Designing a minibinder for sarcosine oxidase subunit gamma

The target is sarcosine oxidase subunit gamma from Sphingomonadaceae, possibly one domain of it: MADPDHMPAMPLATDPGITIRQLPPCHLWSLRARAPDVERLSVAWGGGLDLAPLASASTGRRHALRLGPDEWLLIADSASAADGLHALAETIAFSIVDISAREIGWEIAGDHASRLLAGGCPLDLSDAHFPPGRATRTIYGQAEIVLWRPASERAWEVRALRSFTNYLTRHLAHAVHNLPVSSETR

The starting binder is: REREREREREREEEEREREWREELRRLLSHAIRNFEERVREEPLSREQFERNFNKIFRYIKLRLPDSEEEIRREFLRRLEEARERFREELR

The predicted pose of the binder on its target:
Amino acid sequence: MADPDHMPAMPLATDPGITIRQLPPCHLWSLRARAPDVERLSVAWGGGLDLAPLASASTGRRHALRLGPDEWLLIADSASAADGLHALAETIAFSIVDISAREIGWEIAGDHASRLLAGGCPLDLSDAHFPPGRATRTIYGQAEIVLWRPASERAWEVRALRSFTNYLTRHLAHAVHNLPVSSETR
Amino acid sequence: REREREREREREEEEREREWREELRRLLSHAIRNFEERVREEPLSREQFERNFNKIFRYIKLRLPDSEEEIRREFLRRLEEARERFREELR
């Protein structure tokens, strides 16, 4: 469902079984930290950083995606969400970088979302191998992306460097129009 | 002792890196298996084959750096075998 506060320039692509929309601006941080420090950082974030590989956690409007052995993508609707981490940076060595201006995101929703994404992404996006809650760095076509399947929604989120805005907008919209009519290509 | 605590911290980092390597290997293995099955089970046009081959090849190069050369070589070999099977089916 379209949110009145979601006012991107990108036109929504709609077809039976799929919708694509540009995600509204939000706060994004790249967090890099060593394993021994994760517990303290998790407390400072408000929980949810001690994650299994490729997992994600959400606490209210805060989300953490585990993207590498020492890397998380942090997402929130308020800059103050990172205040505890900024304060902790005074006492332990880790990296937190505001990347909100560098990234753009899309939501892909509907029964055919995984099939659309599989056209440009090499991963097995079945429920068995990419269940809700999973997130990873991967590709879509020529673009490097972060692919996330939030546990609380029946949608996928794709984030990439802003320089890929036109490429991904065009290629995702084109993919909707090229979806097979029959569903036997699961 | 401080030396003991430093070794424990290093072990935690190594364990985390090992967990990640295992999960990444699993992701890639499933991706290649799906491609192998499509080559075997569906007639692909040459264009469809190349599109699928290239996105997996690019993913391997992106996610498995030189420090993971053994794993990269293993997966590239599997991808080459799928290419050979495709050529055999064209004949």
């Amino acid at each position: 469902m379209a949110d009145p506060d979601h006012m991107p320039a990108m036109p929504l692509a709609t077809d039976p079984g799929i919708t694509i929309r540009q995600l509204p601006p939000c706060h994004l941080w790249s967090l890099r930290a060593r394993a021994p420090d994760v517990e303290r950082l998790s407390v400072a974030w408000g929980g949810g950083l001690d994650l299994a590989p490729l997992a994600s956690a959400s606490t209210g409007r805060r989300h953490a995606l585990r993207l590498g052995p020492d890397e998380w993508l942090l997402i929130a609707d308020s800059a103050s969400a990172a205040d505890g981490l900024h304060a902790l940076a005074e006492t332990i060595a880790f990296s937190i970088v505001d990347i909100s201006a560098r990234e753009i995101g899309w939501e892909i929703a509907g029964d055919h979302a995984s099939r659309l994404l599989a056209g440009g992404c090499p991963l097995d996006l079945s429920d068995a191998h990419f269940p809700p809650g999973r997130a990873t760095r991967t590709i879509y076509g020529q673009a490097e992306i972060v692919l996330w399947r939030p546990a609380s929604e029946r949608a996928w989120e794709v984030r990439a460097l802003r320089s890929f805005t036109n490429y991904l907008t065009r290629h995702l919209a084109h993919a909707v129009h090229n979806l097979p009519v029959s569903s036997e290509t699961r | 002792r401080e030396r003991e605590r430093e070794r424990e911290r290093e072990r935690e980092e190594e364990e985390r890196e090992r967990e990640w390597r295992e999960e990444l290997r699993r992701l890639l293995s499933h991706a290649i298996r799906n491609f192998e099955e499509r080559v075997r089970e569906e007639p692909l046009s040459r264009e469809q084959f190349e599109r699928n081959f290239n996105k997996i090849f690019r993913y391997i190069k992106l996610r498995l750096p030189d420090s993971e050369e053994e794993i990269r070589r293993e997966f590239l070999r599997r991808l080459e075998e799928a290419r050979e099977r495709f050529r055999e089916e064209l004949r």

Every structure and outcome here is a computational prediction, with no laboratory measurement behind it.

1. What does W20Y, in the binder's first helix, do? The candidate is predicted to bind more tightly and becomes the incumbent. Both rings lie against the target's P53, L54 and R66 through P69. Tryptophan hydrogen-bonds to the backbone of G68 alone, whereas tyrosine also reaches that of R66 and L67, so its hydroxyl probably suits this strand better.

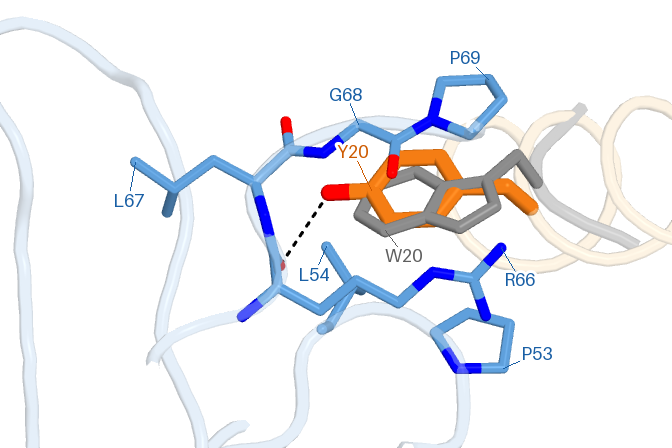
W20Y beside the target's P53, L54 and R66 through P69, with the old side chain gray, the new one orange and target residues blue. These views use one predicted model apiece and draw its polar contacts as dashes; the discussion ignores those that don't recur across predictions.

2. How does E17N fare, a turn earlier in that helix? Predicted binding is unchanged, and the incumbent stays. Asparagine rests on the target's P69 as glutamate does, suggesting that this contact needs no charge.

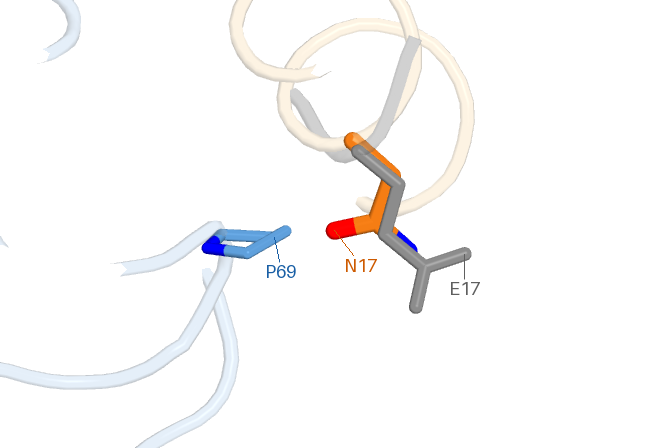
E17N with the target's P69.

3. What happens with I56Y and R63D in the second helix? The pair is predicted to be severely damaging and is dropped. Y56 makes fuller contact than isoleucine with the target's P122, but position 63 leaves the target's R137 and puts an acid beside its E144. Repulsion is a plausible cause, though neither substitution is tried alone.

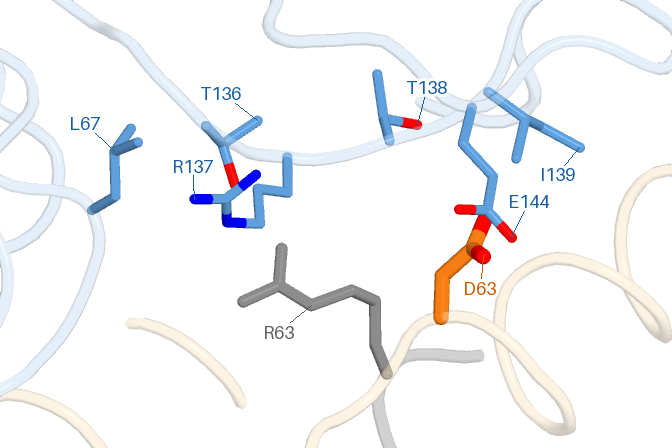
R63D among the target's L67, T136 through I139 and E144.

4. What about Y20K with L62Q, one in each helix? Predicted binding is sharply reduced, so the incumbent stands. The candidate cannot be placed reliably on the target, leaving its contacts unknown. It gives up both the ring over the target's R66 through P69 and the leucine against its E144, and either loss could matter.

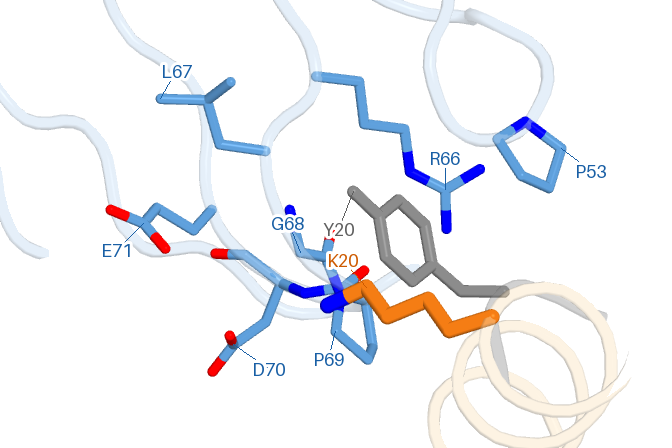
Y20K overlaid on the incumbent's pose, near the target's P53 and R66 through E71.

5. Does R9Q, early in the first helix, make a difference? It is predicted to be tolerated, without displacing the incumbent. Glutamine keeps the contact with the target's P36 and removes a positive charge near its R34. That apparent repulsion seems to cost little.

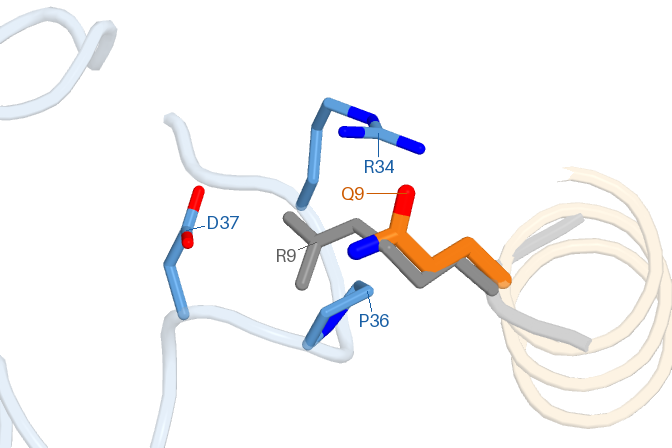
R9Q with the target's R34, P36 and D37.

6. What if the substitution is E17V? Predicted binding holds level, and E17 is retained. Valine also leans on the target's P69. With acidic, neutral polar and hydrophobic side chains performing alike, this position looks permissive.

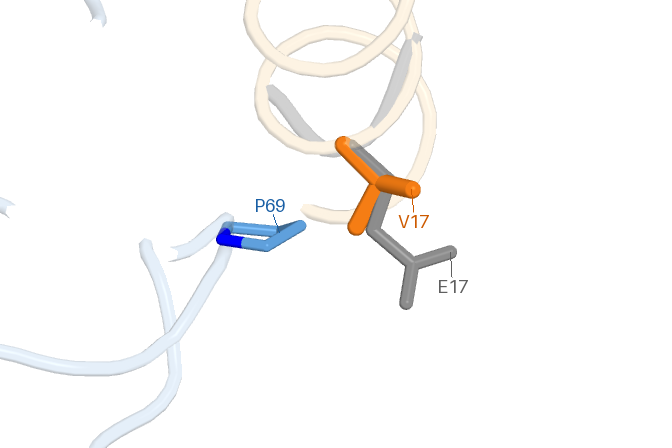
E17V with the target's P69.

7. How does H30S, farther along the first helix, compare? It is predicted to be neutral and is not adopted. Histidine touches the target's D124 and H129 and hydrogen-bonds to the latter, while serine only touches H129. The binder's N34 also loses its bond to D124, so these polar links appear dispensable.

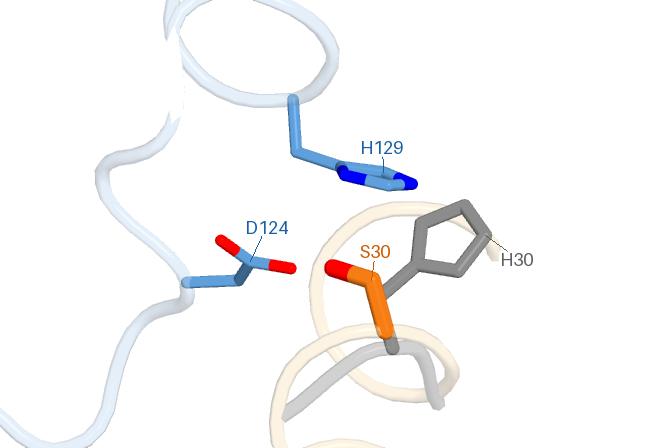
H30S with the target's D124 and H129.

8. What does A31W do next door? This candidate is predicted to bind far more weakly and is set aside. Alanine only grazes the target's loop from P122 to D124, and with tryptophan no dependable complex emerges. The large double ring may exceed the room available.

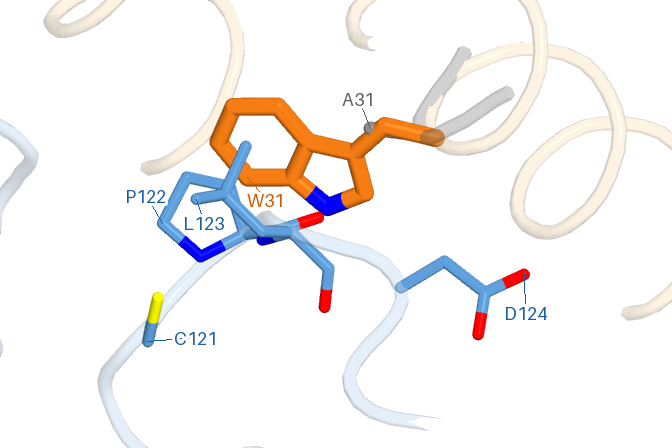
A31W overlaid on the incumbent's pose, near the target's C121 through D124.

9. What comes of combining Y20L and Y59W? Predicted binding falls steeply, and both tyrosines stay. The binder's placement becomes too uncertain to read. Leucine cannot reproduce Y20's hydrogen bonds to the target backbone, and tryptophan may crowd the target's P122, L123 and T138, where Y59 sits. The two effects cannot be separated.

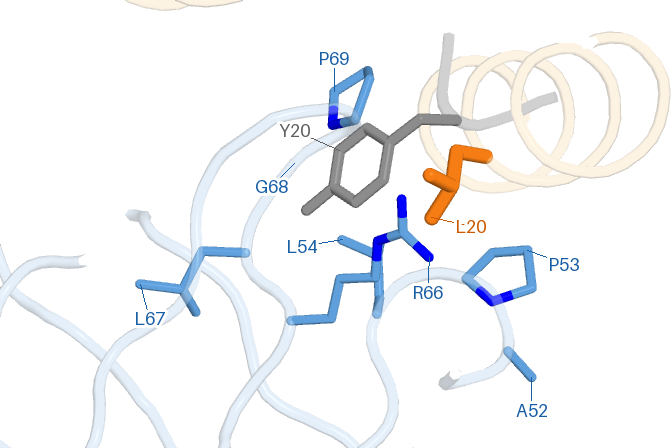
Y20L with the target's A52 through L54 and R66 through P69.

10. How does L62A fare in the second helix? The candidate is predicted to bind more weakly and is not kept. Leucine lies against the target's E144, which alanine scarcely reaches, and the binder's Y20 also loses touch with the target's R66. The lost bulk may help seat the binder.

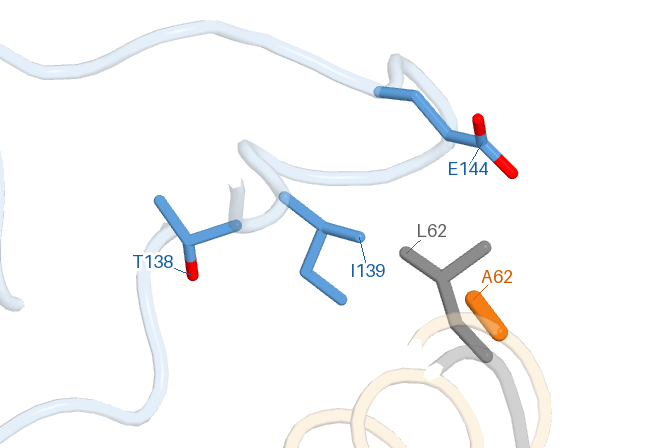
L62A with the target's T138, I139 and E144.

11. What follows from E13D and A31I, both in the first helix? Together they are predicted to be advantageous, and this candidate becomes the incumbent. D13 keeps glutamate's hydrogen bond to the backbone of the target's A35 and adds a salt bridge to its R34. I31 settles against the target's L123, a hydrophobic partner that alanine hardly meets. The binder's E19 also gains a salt bridge to the target's R66. Either substitution, or both, could explain the gain.

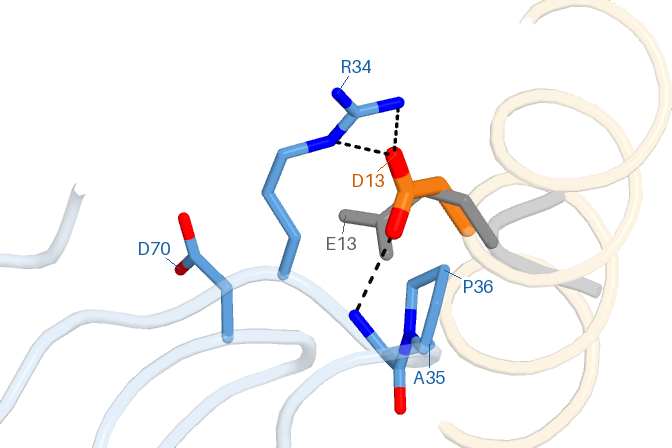
E13D with the target's R34, A35, P36 and D70.

12. What happens when E6Q accompanies E23R in that helix? The pair is predicted to be highly damaging, and both glutamates remain. In the incumbent, E6 and E23 form salt bridges with the target's R34 and R134, respectively. The candidate sits differently, with Q6 making no lasting contact and R23 pairing with the target's E144. Losing either bridge might upset the original arrangement.

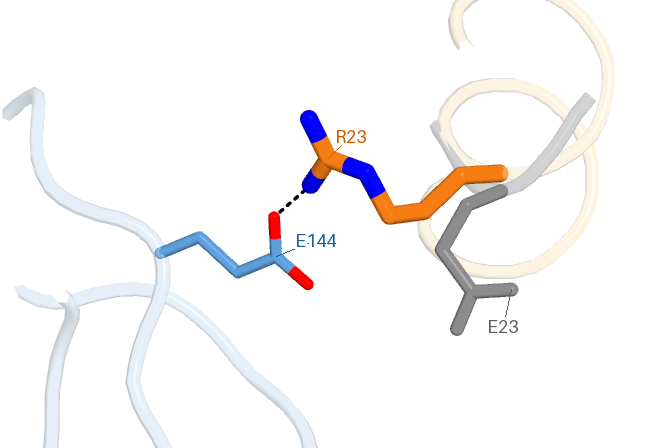
E23R with the target's E144, the incumbent overlaid on the candidate's pose.

13. What about R51E and K55D in the second helix? Predicted binding is greatly reduced, and the pair is discarded. R51 only brushes the target's G119, but K55 hydrogen-bonds to the backbone of its A118 and lies along G120 and C121. The candidate yields no trustworthy arrangement. Aspartate cannot donate lysine's hydrogen bond, a possible explanation, although R51E may contribute.

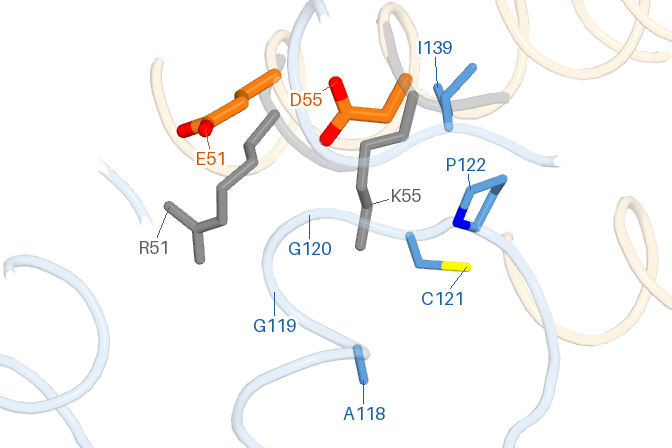
K55D and R51E overlaid on the incumbent's pose, near the target's A118 through P122 and I139.

14. Do E10Q and E12F, in the first helix, change anything? They are predicted to be tolerated, and the incumbent carries on. Position 10 still skims the target's R34, and phenylalanine takes over glutamate's contact with its P36. The ring finds no additional partner.

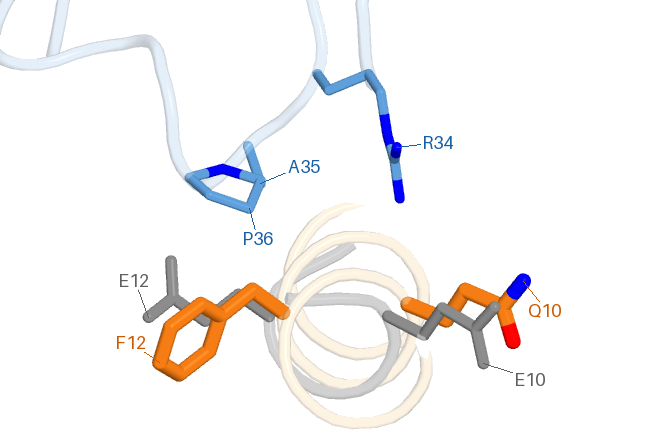
E12F and E10Q with the target's R34, A35 and P36.

15. What does L62F do? It is predicted to weaken binding greatly, so leucine stays. Leucine touches the target's T138 and E144, whereas phenylalanine holds no consistent contact. The binder's H30 and R63 also lose hydrogen bonds to the target's H129 and T136, suggesting a disturbance beyond this one site.

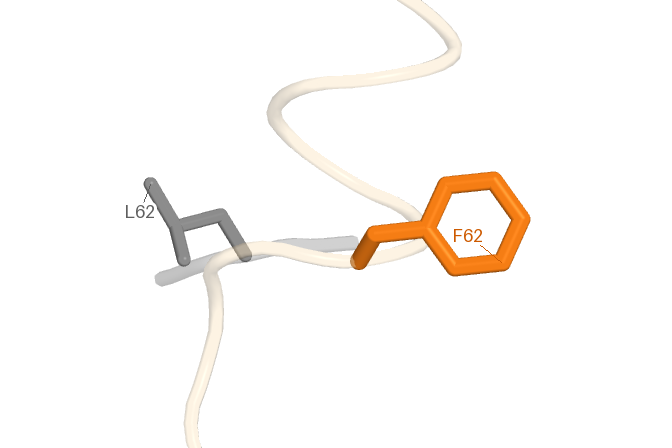
L62F with the incumbent overlaid on the candidate's pose and no target residues drawn.

16. And L62Y? Predicted binding is essentially unchanged, and the incumbent is kept. Tyrosine preserves leucine's contacts with the target's T138 and E144 and adds R137 and I139, without benefit. Ring size alone therefore cannot explain phenylalanine's result. The hydroxyl may suit these partly polar surroundings, but the contacts do not settle the question.

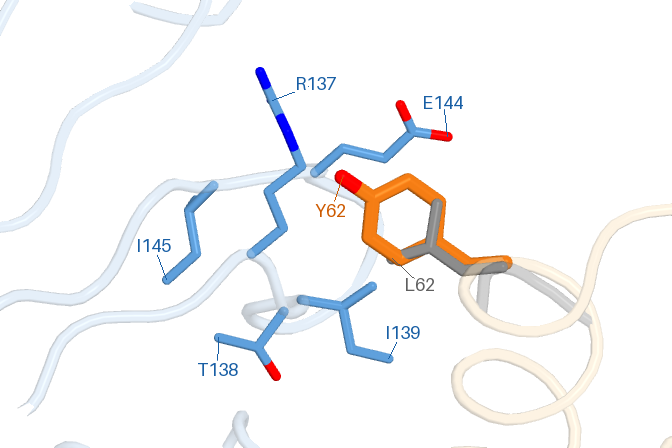
L62Y with the target's R137 through I139, E144 and I145.

The best design overall is candidate 11, which carries W20Y, E13D and A31I and is predicted to bind more tightly than the starting binder: REREREREREREDEEREREYREELRRLLSHIIRNFEERVREEPLSREQFERNFNKIFRYIKLRLPDSEEEIRREFLRRLEEARERFREELR

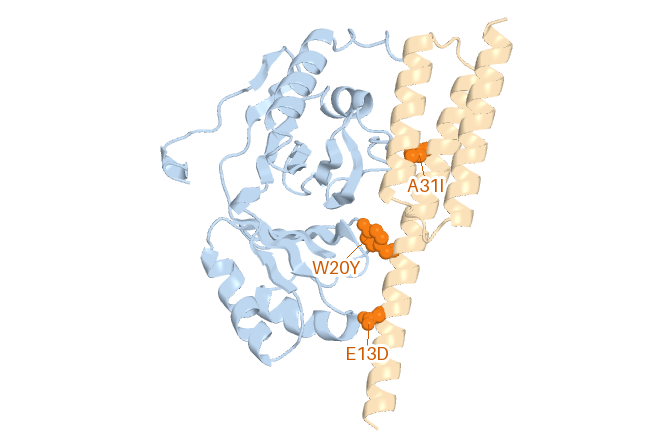
The final complex, with the target pale blue, the binder pale orange and side chains that differ from the start as orange spheres.

On the binder's first helix, the predictions favor tyrosine at 20, covering the target's P53, L54 and R66 through P69 and bonding to the backbone there, at L67 in the final model. They also favor, as a pair, aspartate at 13 beside the target's R34 and isoleucine at 31 against its L123. Binder positions 9, 10, 12, 17 and 30 accept the substitutions tried.

On the second helix, leucine or tyrosine at 62 suits the target's T138 and E144. Evidence for other binder residues comes only from paired substitutions, but it supports keeping E6 and E23 opposite target arginines, K55 by the target's A118 backbone, Y59 against its P122 and L123, and R63 by its T136 and R137.

The predictions argue against tryptophan at binder position 31 and alanine or phenylalanine at 62. Less certainly, they also discourage lysine or leucine at 20 and charge reversals at 23, 55 and 63.